# Designing a nanobody against a RelE/StbE family toxin

The target is a type II toxin-antitoxin system mRNA interferase toxin of the RelE/StbE family, from Bdellovibrionota.

Target sequence: MYAVDLSRVEKQLRKIPNEIVARLQRWARTVEEFGLPEARKVKGYHDEPLHGQRRGQRSIRLGIKWRAIYGESESDELIMVIVEEITPHDYRTK

Starting nanobody, numbered sequentially along its chain: QVQLVESGGGLVQAGGSLRLSCAASGSISSLNVMGWYRQAPGKQRELVAAIDIDGHAEYADSVKGRFTISRDNAKNTVYLQMNSLKPGDTAVYYCNLDNFRRGRWVYYWGQGTQVTVSS

Predicted starting complex, target first:
Amino acid sequence: MYAVDLSRVEKQLRKIPNEIVARLQRWARTVEEFGLPEARKVKGYHDEPLHGQRRGQRSIRLGIKWRAIYGESESDELIMVIVEEITPHDYRTK
Amino acid sequence: QVQLVESGGGLVQAGGSLRLSCAASGSISSLNVMGWYRQAPGKQRELVAAIDIDGHAEYADSVKGRFTISRDNAKNTVYLQMNSLKPGDTAVYYCNLDNFRRGRWVYYWGQGTQVTVSS
Repeated sequence: MYAVDLSRVEKQLRKIPNEIVARLQRWARTVEEFGLPEARKVKGYHDEPLHGQRRGQRSIRLGIKWRAIYGESESDELIMVIVEEITPHDYRTK
Repeated sequence: QVQLVESGGGLVQAGGSLRLSCAASGSISSLNVMGWYRQAPGKQRELVAAIDIDGHAEYADSVKGRFTISRDNAKNTVYLQMNSLKPGDTAVYYCNLDNFRRGRWVYYWGQGTQVTVSS
């Protein structure tokens, strides 16, 4: 069973465009209803692993400029999908 | 504790119009998304339209140009104007509210209202 925890980004959610919040909401709903493996099949989110200091975390795309960074934590029968950060994408970098 | 009250469904001839309404009551966060889903017999429930608190709307491809979602934030009410109805629009329509509480979205559903489009 999956749950998406956004408590670490709640203040950010109040400051970013609401259409980006709505995209994150739809992703979270998919994860909780169908699981993270099924959510990763949705092409529009471009779910991909991260490297370096963020090894073990992944990112999804929420729009042209926005990404959410998340990790997983398993406890008993529950997999917590923890959204760590919502960040604007800098198109000047790769 | 959120309640959703739907209205406006019914029987209509092809080419006709209906307007669905759904009033939400209770403790509703400003980080909410409202919308409409539908389910025809033997099919999976599908998104029809969704709208955020700023009025940004998304539509299923099958209803673009025919359906319009809108909301009245003062009344916590979402509307679906359905024009140029086709027999393929026949389904139970469900109001949906995705409310944000304590770091998570909580999903609320109406009981559904039948829309039947006769040829």

All structures and binding changes here are computational predictions, not measurements.

## Round 1

What happens when the nanobody takes phenylalanine in place of Val33, threonine in place of Asp52 and tyrosine in place of Gly103? Val33 touches target Ala22, Asp52 grazes the same helix, and Gly103 shares a backbone hydrogen bond with target Leu6.

Result: The design ranks better and becomes the running best. Phe33 covers target Val21, Ala22 and Gln25, Thr52 meets target Asn18, and Tyr103 reaches target Ser7 and Glu10. Broader packing probably contributes.

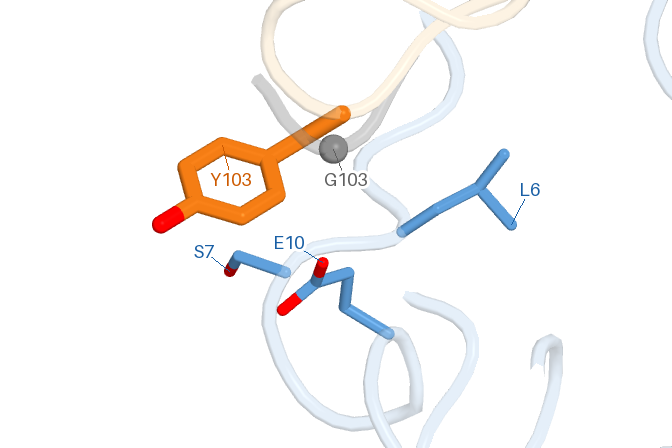
Tyrosine (orange) in place of Gly103 (gray), with target Leu6, Ser7 and Glu10 (blue). The close-ups each come from a single predicted structure, whose polar contacts are dashed; the text follows the consensus of the predictions, so the two can differ.

## Round 2

What about tryptophan in place of Ser30 and threonine in place of Asp98? Ser30 skims target Arg14, while Asp98 hydrogen-bonds to target Gln25 and forms a salt bridge with target Arg29.

Result: The modelled interaction gets stronger, and both replacements stay. Trp30 lies against target Leu13 and Arg14, and Thr98 against target Gln25, which now hydrogen-bonds to binder Tyr107. These gains may outweigh the lost salt bridge.

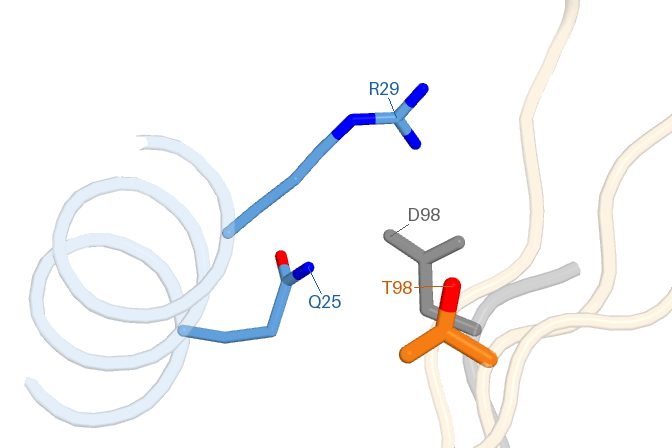
Threonine in place of Asp98, with target Gln25 and Arg29.

## Round 3

How do aspartate in place of Phe33 and alanine in place of Tyr103 fare? Phe33 covers target Val21, Ala22 and Gln25; Tyr103 contacts target Leu6, Ser7 and Glu10.

Result: The pair ranks far worse and is dropped. Asp33 hardly reaches the helix, and Ala103 loses target Glu10. A short, charged side chain probably suits the nonpolar patch under binder position 33 poorly.

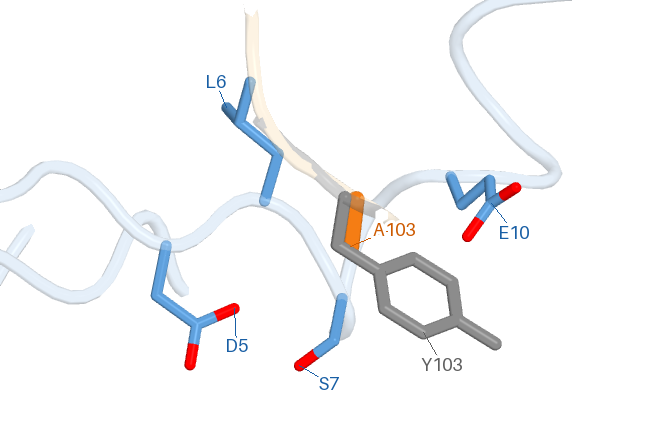
Alanine in place of Tyr103, with target Leu6, Ser7 and Glu10.

## Round 4

What follows from asparagine in place of Asp54 and glycine in place of Tyr103? Asp54 hydrogen-bonds to target Asn18, and Tyr103 rests on target Leu6, Ser7 and Glu10.

Result: This design outperforms the running best in silico and succeeds it. Asn54 touches target Asn18 without the hydrogen bond, Gly103 keeps the backbone bond to target Leu6, and binder Arg104 gains a bond to the backbone of target Val4. The tyrosine ring appears dispensable.

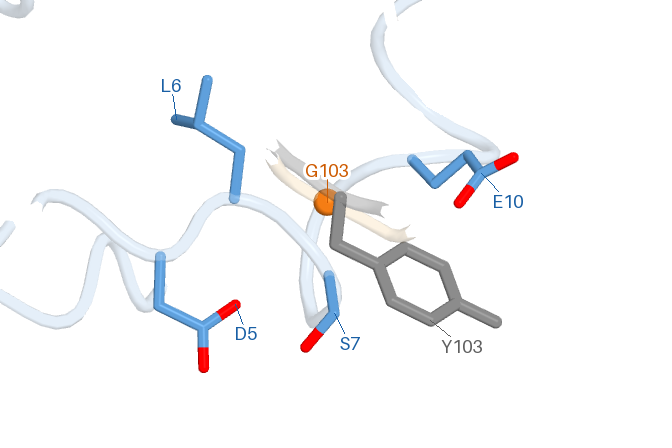
Glycine in place of Tyr103, with target Leu6, Ser7 and Glu10.

## Round 5

What about aspartate in place of both Asn54 and Glu58? Asn54 contacts target Asn18, and Glu58 forms a salt bridge with target Arg26.

Result: The pair is predicted to stabilize the complex and is carried forward. Asp54 recovers its hydrogen bond, and Asp58 holds the salt bridge with a shorter, less flexible side chain. Either could explain the gain.

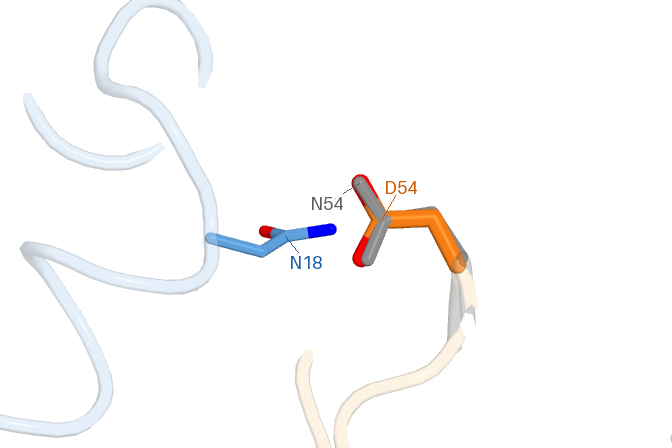
Aspartate in place of Asn54, with target Asn18.

## Round 6

How does the nanobody fare with valine in place of Phe33, aspartate in place of Thr52 and glutamine in place of His56? The outgoing residues line one target helix, from Asn18 to Gln25.

Result: It ranks far worse, so the running best stands. No reliable binding arrangement emerges, leaving no contacts to interpret.

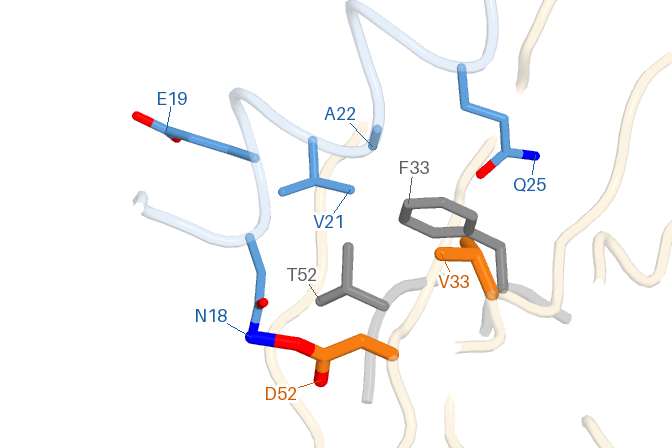
Valine in place of Phe33 and aspartate in place of Thr52, with target Asn18, Ala22 and Gln25.

## Round 7

What comes of valine in place of Phe33 and serine in place of His56? Phe33 spans target Val21, Ala22 and Gln25, and His56 leans on target Glu19.

Result: The modelled interaction gets much weaker, and neither is kept. Ser56 still meets target Glu19, but Val33 only brushes target Gln25, which loses its bond to binder Tyr107. Valine seems too small here.

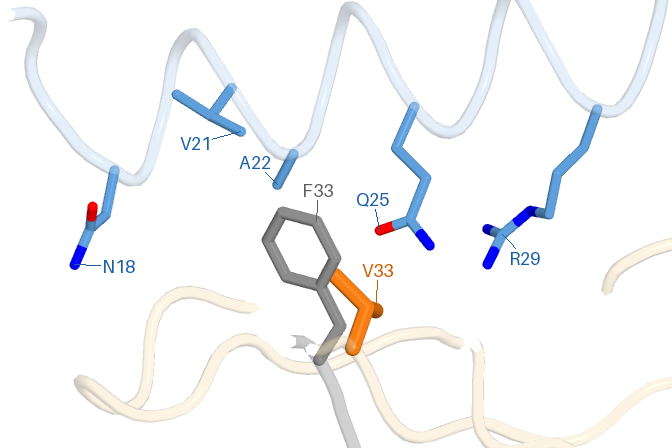
Valine in place of Phe33, with target Val21, Ala22 and Gln25.

## Round 8

What about asparagine in place of Leu31 and histidine in place of Arg104? Leu31 touches target Leu13 and Val21; Arg104 bonds to target Val4 and pairs with target Glu32.

Result: The pair is expected to hurt greatly and is discarded. Asn31 makes no lasting contact, while His104 keeps the hydrogen bond and meets target Asp5 but lacks the salt bridge. Both nonpolar packing and charge pairing may matter.

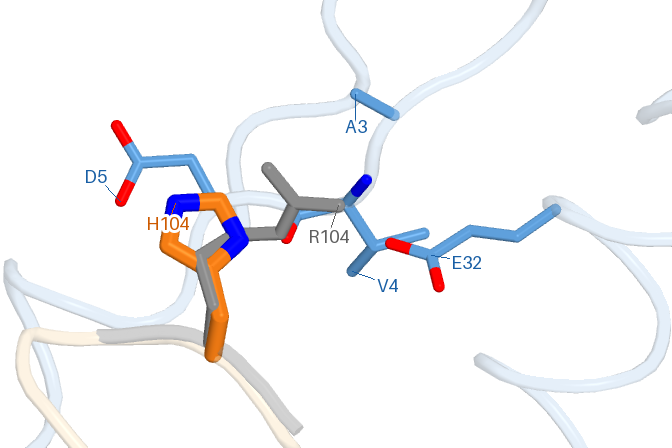
Histidine in place of Arg104, with target Val4, Asp5 and Glu32.

## Round 9

What happens with tryptophan in place of both Phe33 and Asp58? Phe33 sits on target Val21, Ala22 and Gln25, and Asp58 pairs with target Arg26.

Result: The design underperforms badly in silico and is set aside. Trp33 keeps the same partners, Trp58 trades the salt bridge for contact with target Ala22, and binder Thr52 leaves target Asn18. Crowding or the lost charge could be responsible.

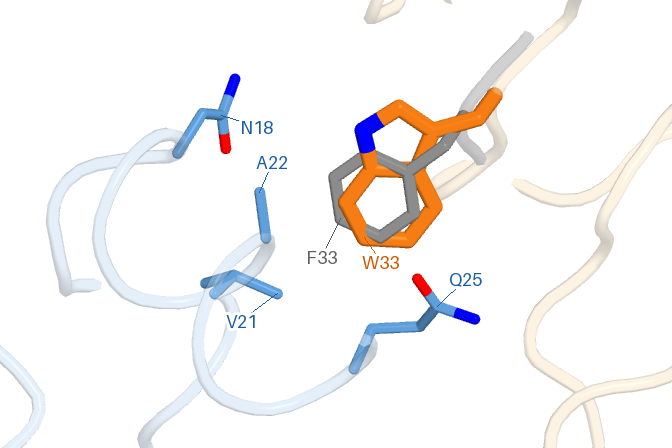
Tryptophan in place of Phe33, with target Val21, Ala22 and Gln25.

## Round 10

How do glycine in place of Asp54 and serine in place of Asp58 fare? These aspartates bond to target Asn18 and Arg26, respectively.

Result: They are predicted to destabilize the complex severely and are dropped. Gly54 scarcely reaches its partner, and Ser58 offers a hydrogen bond instead of a salt bridge. Weakening both polar contacts is the likely cost.

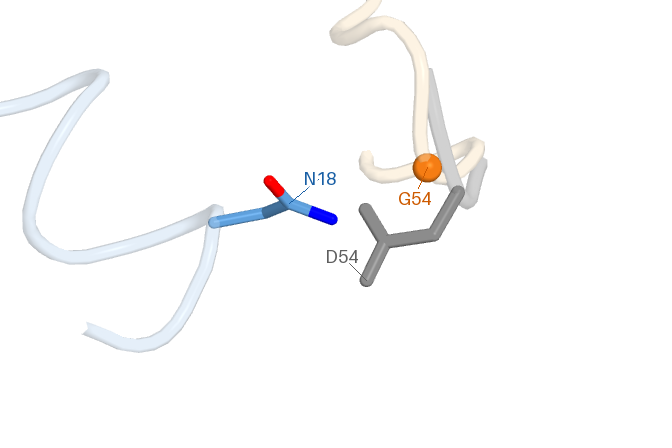
Glycine in place of Asp54, with target Asn18.

## Round 11

What about serine in place of Thr52 and proline in place of His56? Thr52 touches target Asn18, and His56 target Glu19.

Result: The design ranks worse and is not kept. Pro56 contacts both target residues, but binder Ser52 and Asp54 lose packing against target Asn18, suggesting a looser fit for CDR2.

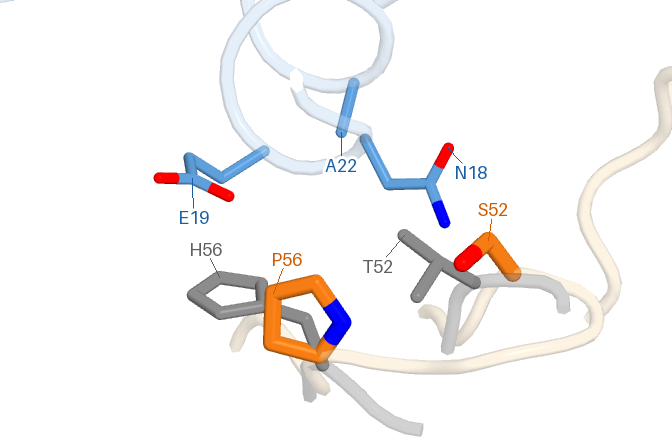
Proline in place of His56 and serine in place of Thr52, with target Asn18 and Glu19.

## Round 12

What follows from glycine in place of Ala50 and tyrosine in place of Phe100? Ala50 grazes target Arg26; Phe100 nestles against target Leu6, Glu10 and Leu13.

Result: The ranking is essentially unchanged, and the running best stays. Gly50 remains peripheral, while Tyr100 keeps the packing and adds a hydrogen bond to target Glu10. That bond may merely replace one with water.

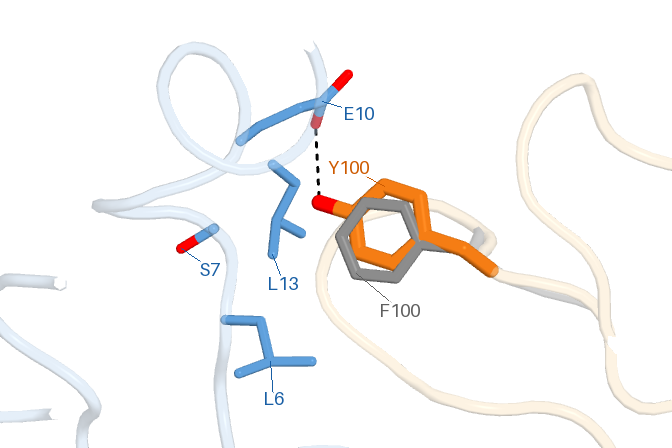
Tyrosine in place of Phe100, with target Leu6, Glu10 and Leu13.

## Round 13

What comes of tryptophan in place of Phe33 and glutamate in place of Asp54? Phe33 covers target Val21, Ala22 and Gln25, and Asp54 bonds to target Asn18.

Result: The modelled interaction weakens sharply, and both are discarded. Those contacts survive, but binder Leu31 leaves target Leu13, and binder Thr52 and Glu54 lack packing against target Asn18. The larger side chains may displace their neighbors.

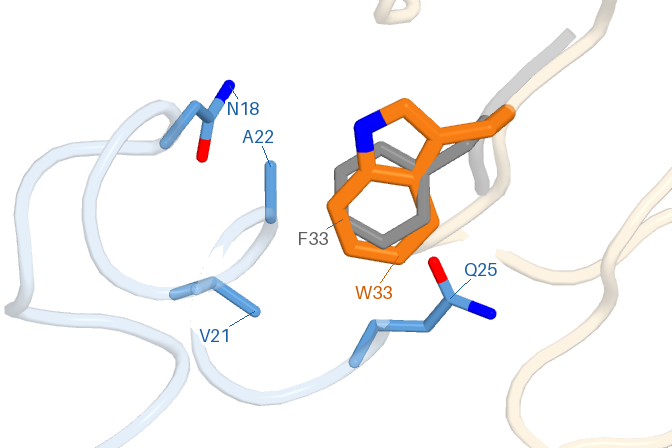
Tryptophan in place of Phe33, with target Asn18, Val21, Ala22 and Gln25.

## Round 14

What about tyrosine in place of Trp30 and leucine in place of Thr52? Trp30 contacts target Leu13 and Arg14, and Thr52 target Asn18.

Result: The pair ranks far worse and is dropped. Tyr30 reaches only target Arg14, while Leu52 keeps its partner. Losing target Leu13 may contribute, though contacts alone hardly explain so large a fall.

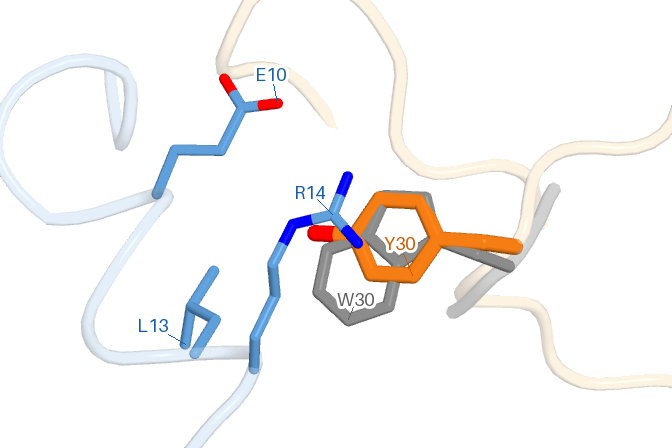
Tyrosine in place of Trp30, with target Leu13 and Arg14.

## Round 15

How do serine in place of Trp30, valine in place of Phe33 and glutamate in place of Asp58 fare? The two rings cover target Leu13, Arg14, Val21, Ala22 and Gln25; Asp58 pairs with target Arg26.

Result: Together they underperform heavily in silico, and none stays. Glu58 forms salt bridges with target Arg23 and Arg26, but Ser30 only skims target Arg14 and Val33 retains just target Ala22. Extra charge pairing apparently cannot offset the lost packing.

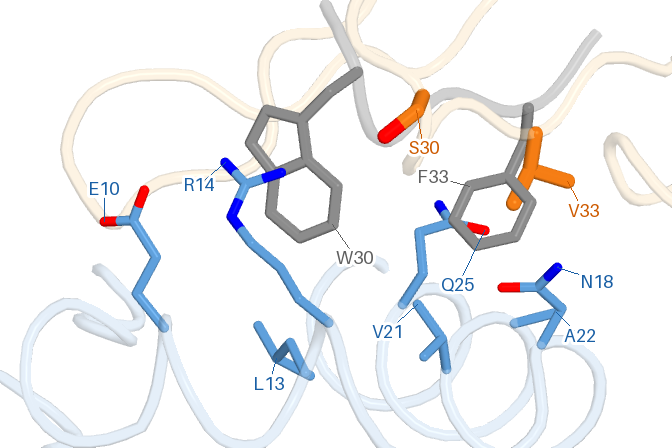
Valine in place of Phe33 and serine in place of Trp30, with target Leu13, Arg14, Val21 and Ala22.

## Round 16

What happens with isoleucine in place of Leu31, leucine in place of Phe33 and valine in place of Asp54? Between them, the outgoing residues contact target Leu13, Asn18, Val21, Ala22 and Gln25.

Result: The trio is expected to hurt severely and is discarded. The nanobody shifts, and the new residues touch only target Val21, Gln25 and Asn18, respectively, with the last losing its hydrogen bond. Shape seems to matter beyond hydrophobicity.

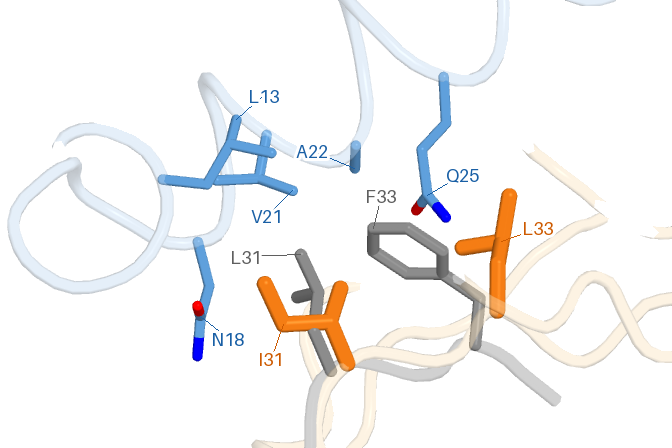
Leucine in place of Phe33 and isoleucine in place of Leu31, with target Leu13, Val21 and Gln25.

## Round 17

What about glutamate in place of Trp30 and methionine in place of Asp58? Trp30 rests on target Leu13 and Arg14, and Asp58 pairs with target Arg26.

Result: The modelled interaction gets weaker, so neither is kept. Glu30 merely brushes target Arg14, while Met58 touches target Ala22 and Arg26 without a salt bridge. Both losses plausibly count.

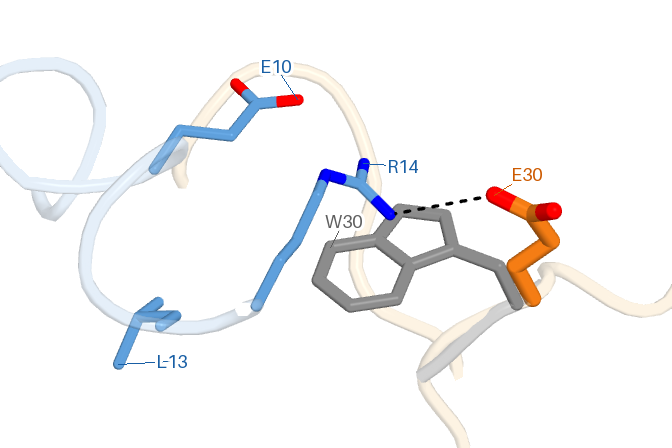
Glutamate in place of Trp30, with target Leu13 and Arg14.

## Round 18

What follows from histidine in place of Phe33 and aspartate in place of Thr52? Phe33 spans target Val21, Ala22 and Gln25, and Thr52 meets target Asn18.

Result: The design ranks far worse and is dropped. Its placement on the target is too uncertain for contacts to explain why.

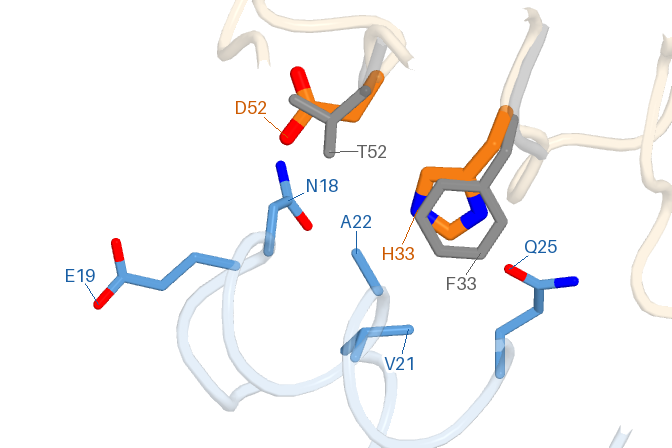
Histidine in place of Phe33 and aspartate in place of Thr52, with target Asn18, Val21, Ala22 and Gln25.

## What does this target want from a binder?

The overall best comes from round 5 and ranks far better than the start, with a confidently predicted interface. It differs from the starting nanobody by carrying Trp30, Phe33, Thr52, Asp58 and Thr98.

Final sequence: QVQLVESGGGLVQAGGSLRLSCAASGSISWLNFMGWYRQAPGKQRELVAAITIDGHADYADSVKGRFTISRDNAKNTVYLQMNSLKPGDTAVYYCNLTNFRRGRWVYYWGQGTQVTVSS

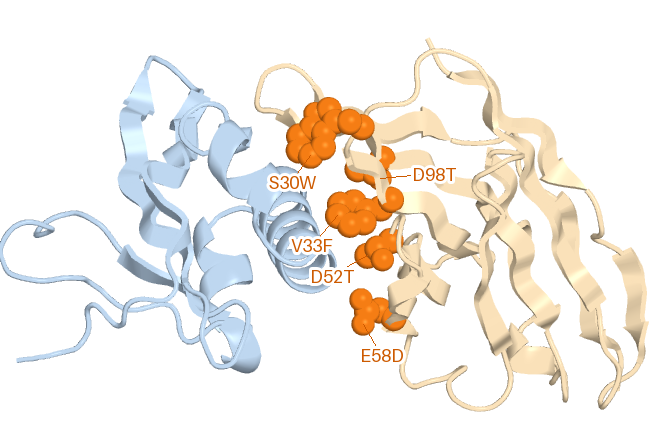
The final complex, with the target pale blue, the binder pale orange and the changed side chains as orange spheres.

The predictions favor well-fitted nonpolar side chains in CDR1: Trp30 over target Leu13 and Arg14, Leu31 against target Leu13 and Val21, and Phe33 across target Val21, Ala22 and Gln25. In CDR2 they favor compact polar residues, with Thr52 and Asp54 at target Asn18 and the negative Asp58 facing target Arg26.

In CDR3, the favored design sets aromatic Phe100 and Trp105 around target Leu6, Thr98 and Tyr107 at target Gln25, and positive Arg104 beside target Glu32. Binder position 103 bonds through its backbone, so glycine appears sufficient.

The predictions argue against shrinking Trp30, making Leu31 polar, removing either salt bridge, or putting anything smaller, larger or more polar in place of Phe33. Because the replacements come in groups, each single-position preference remains an inference.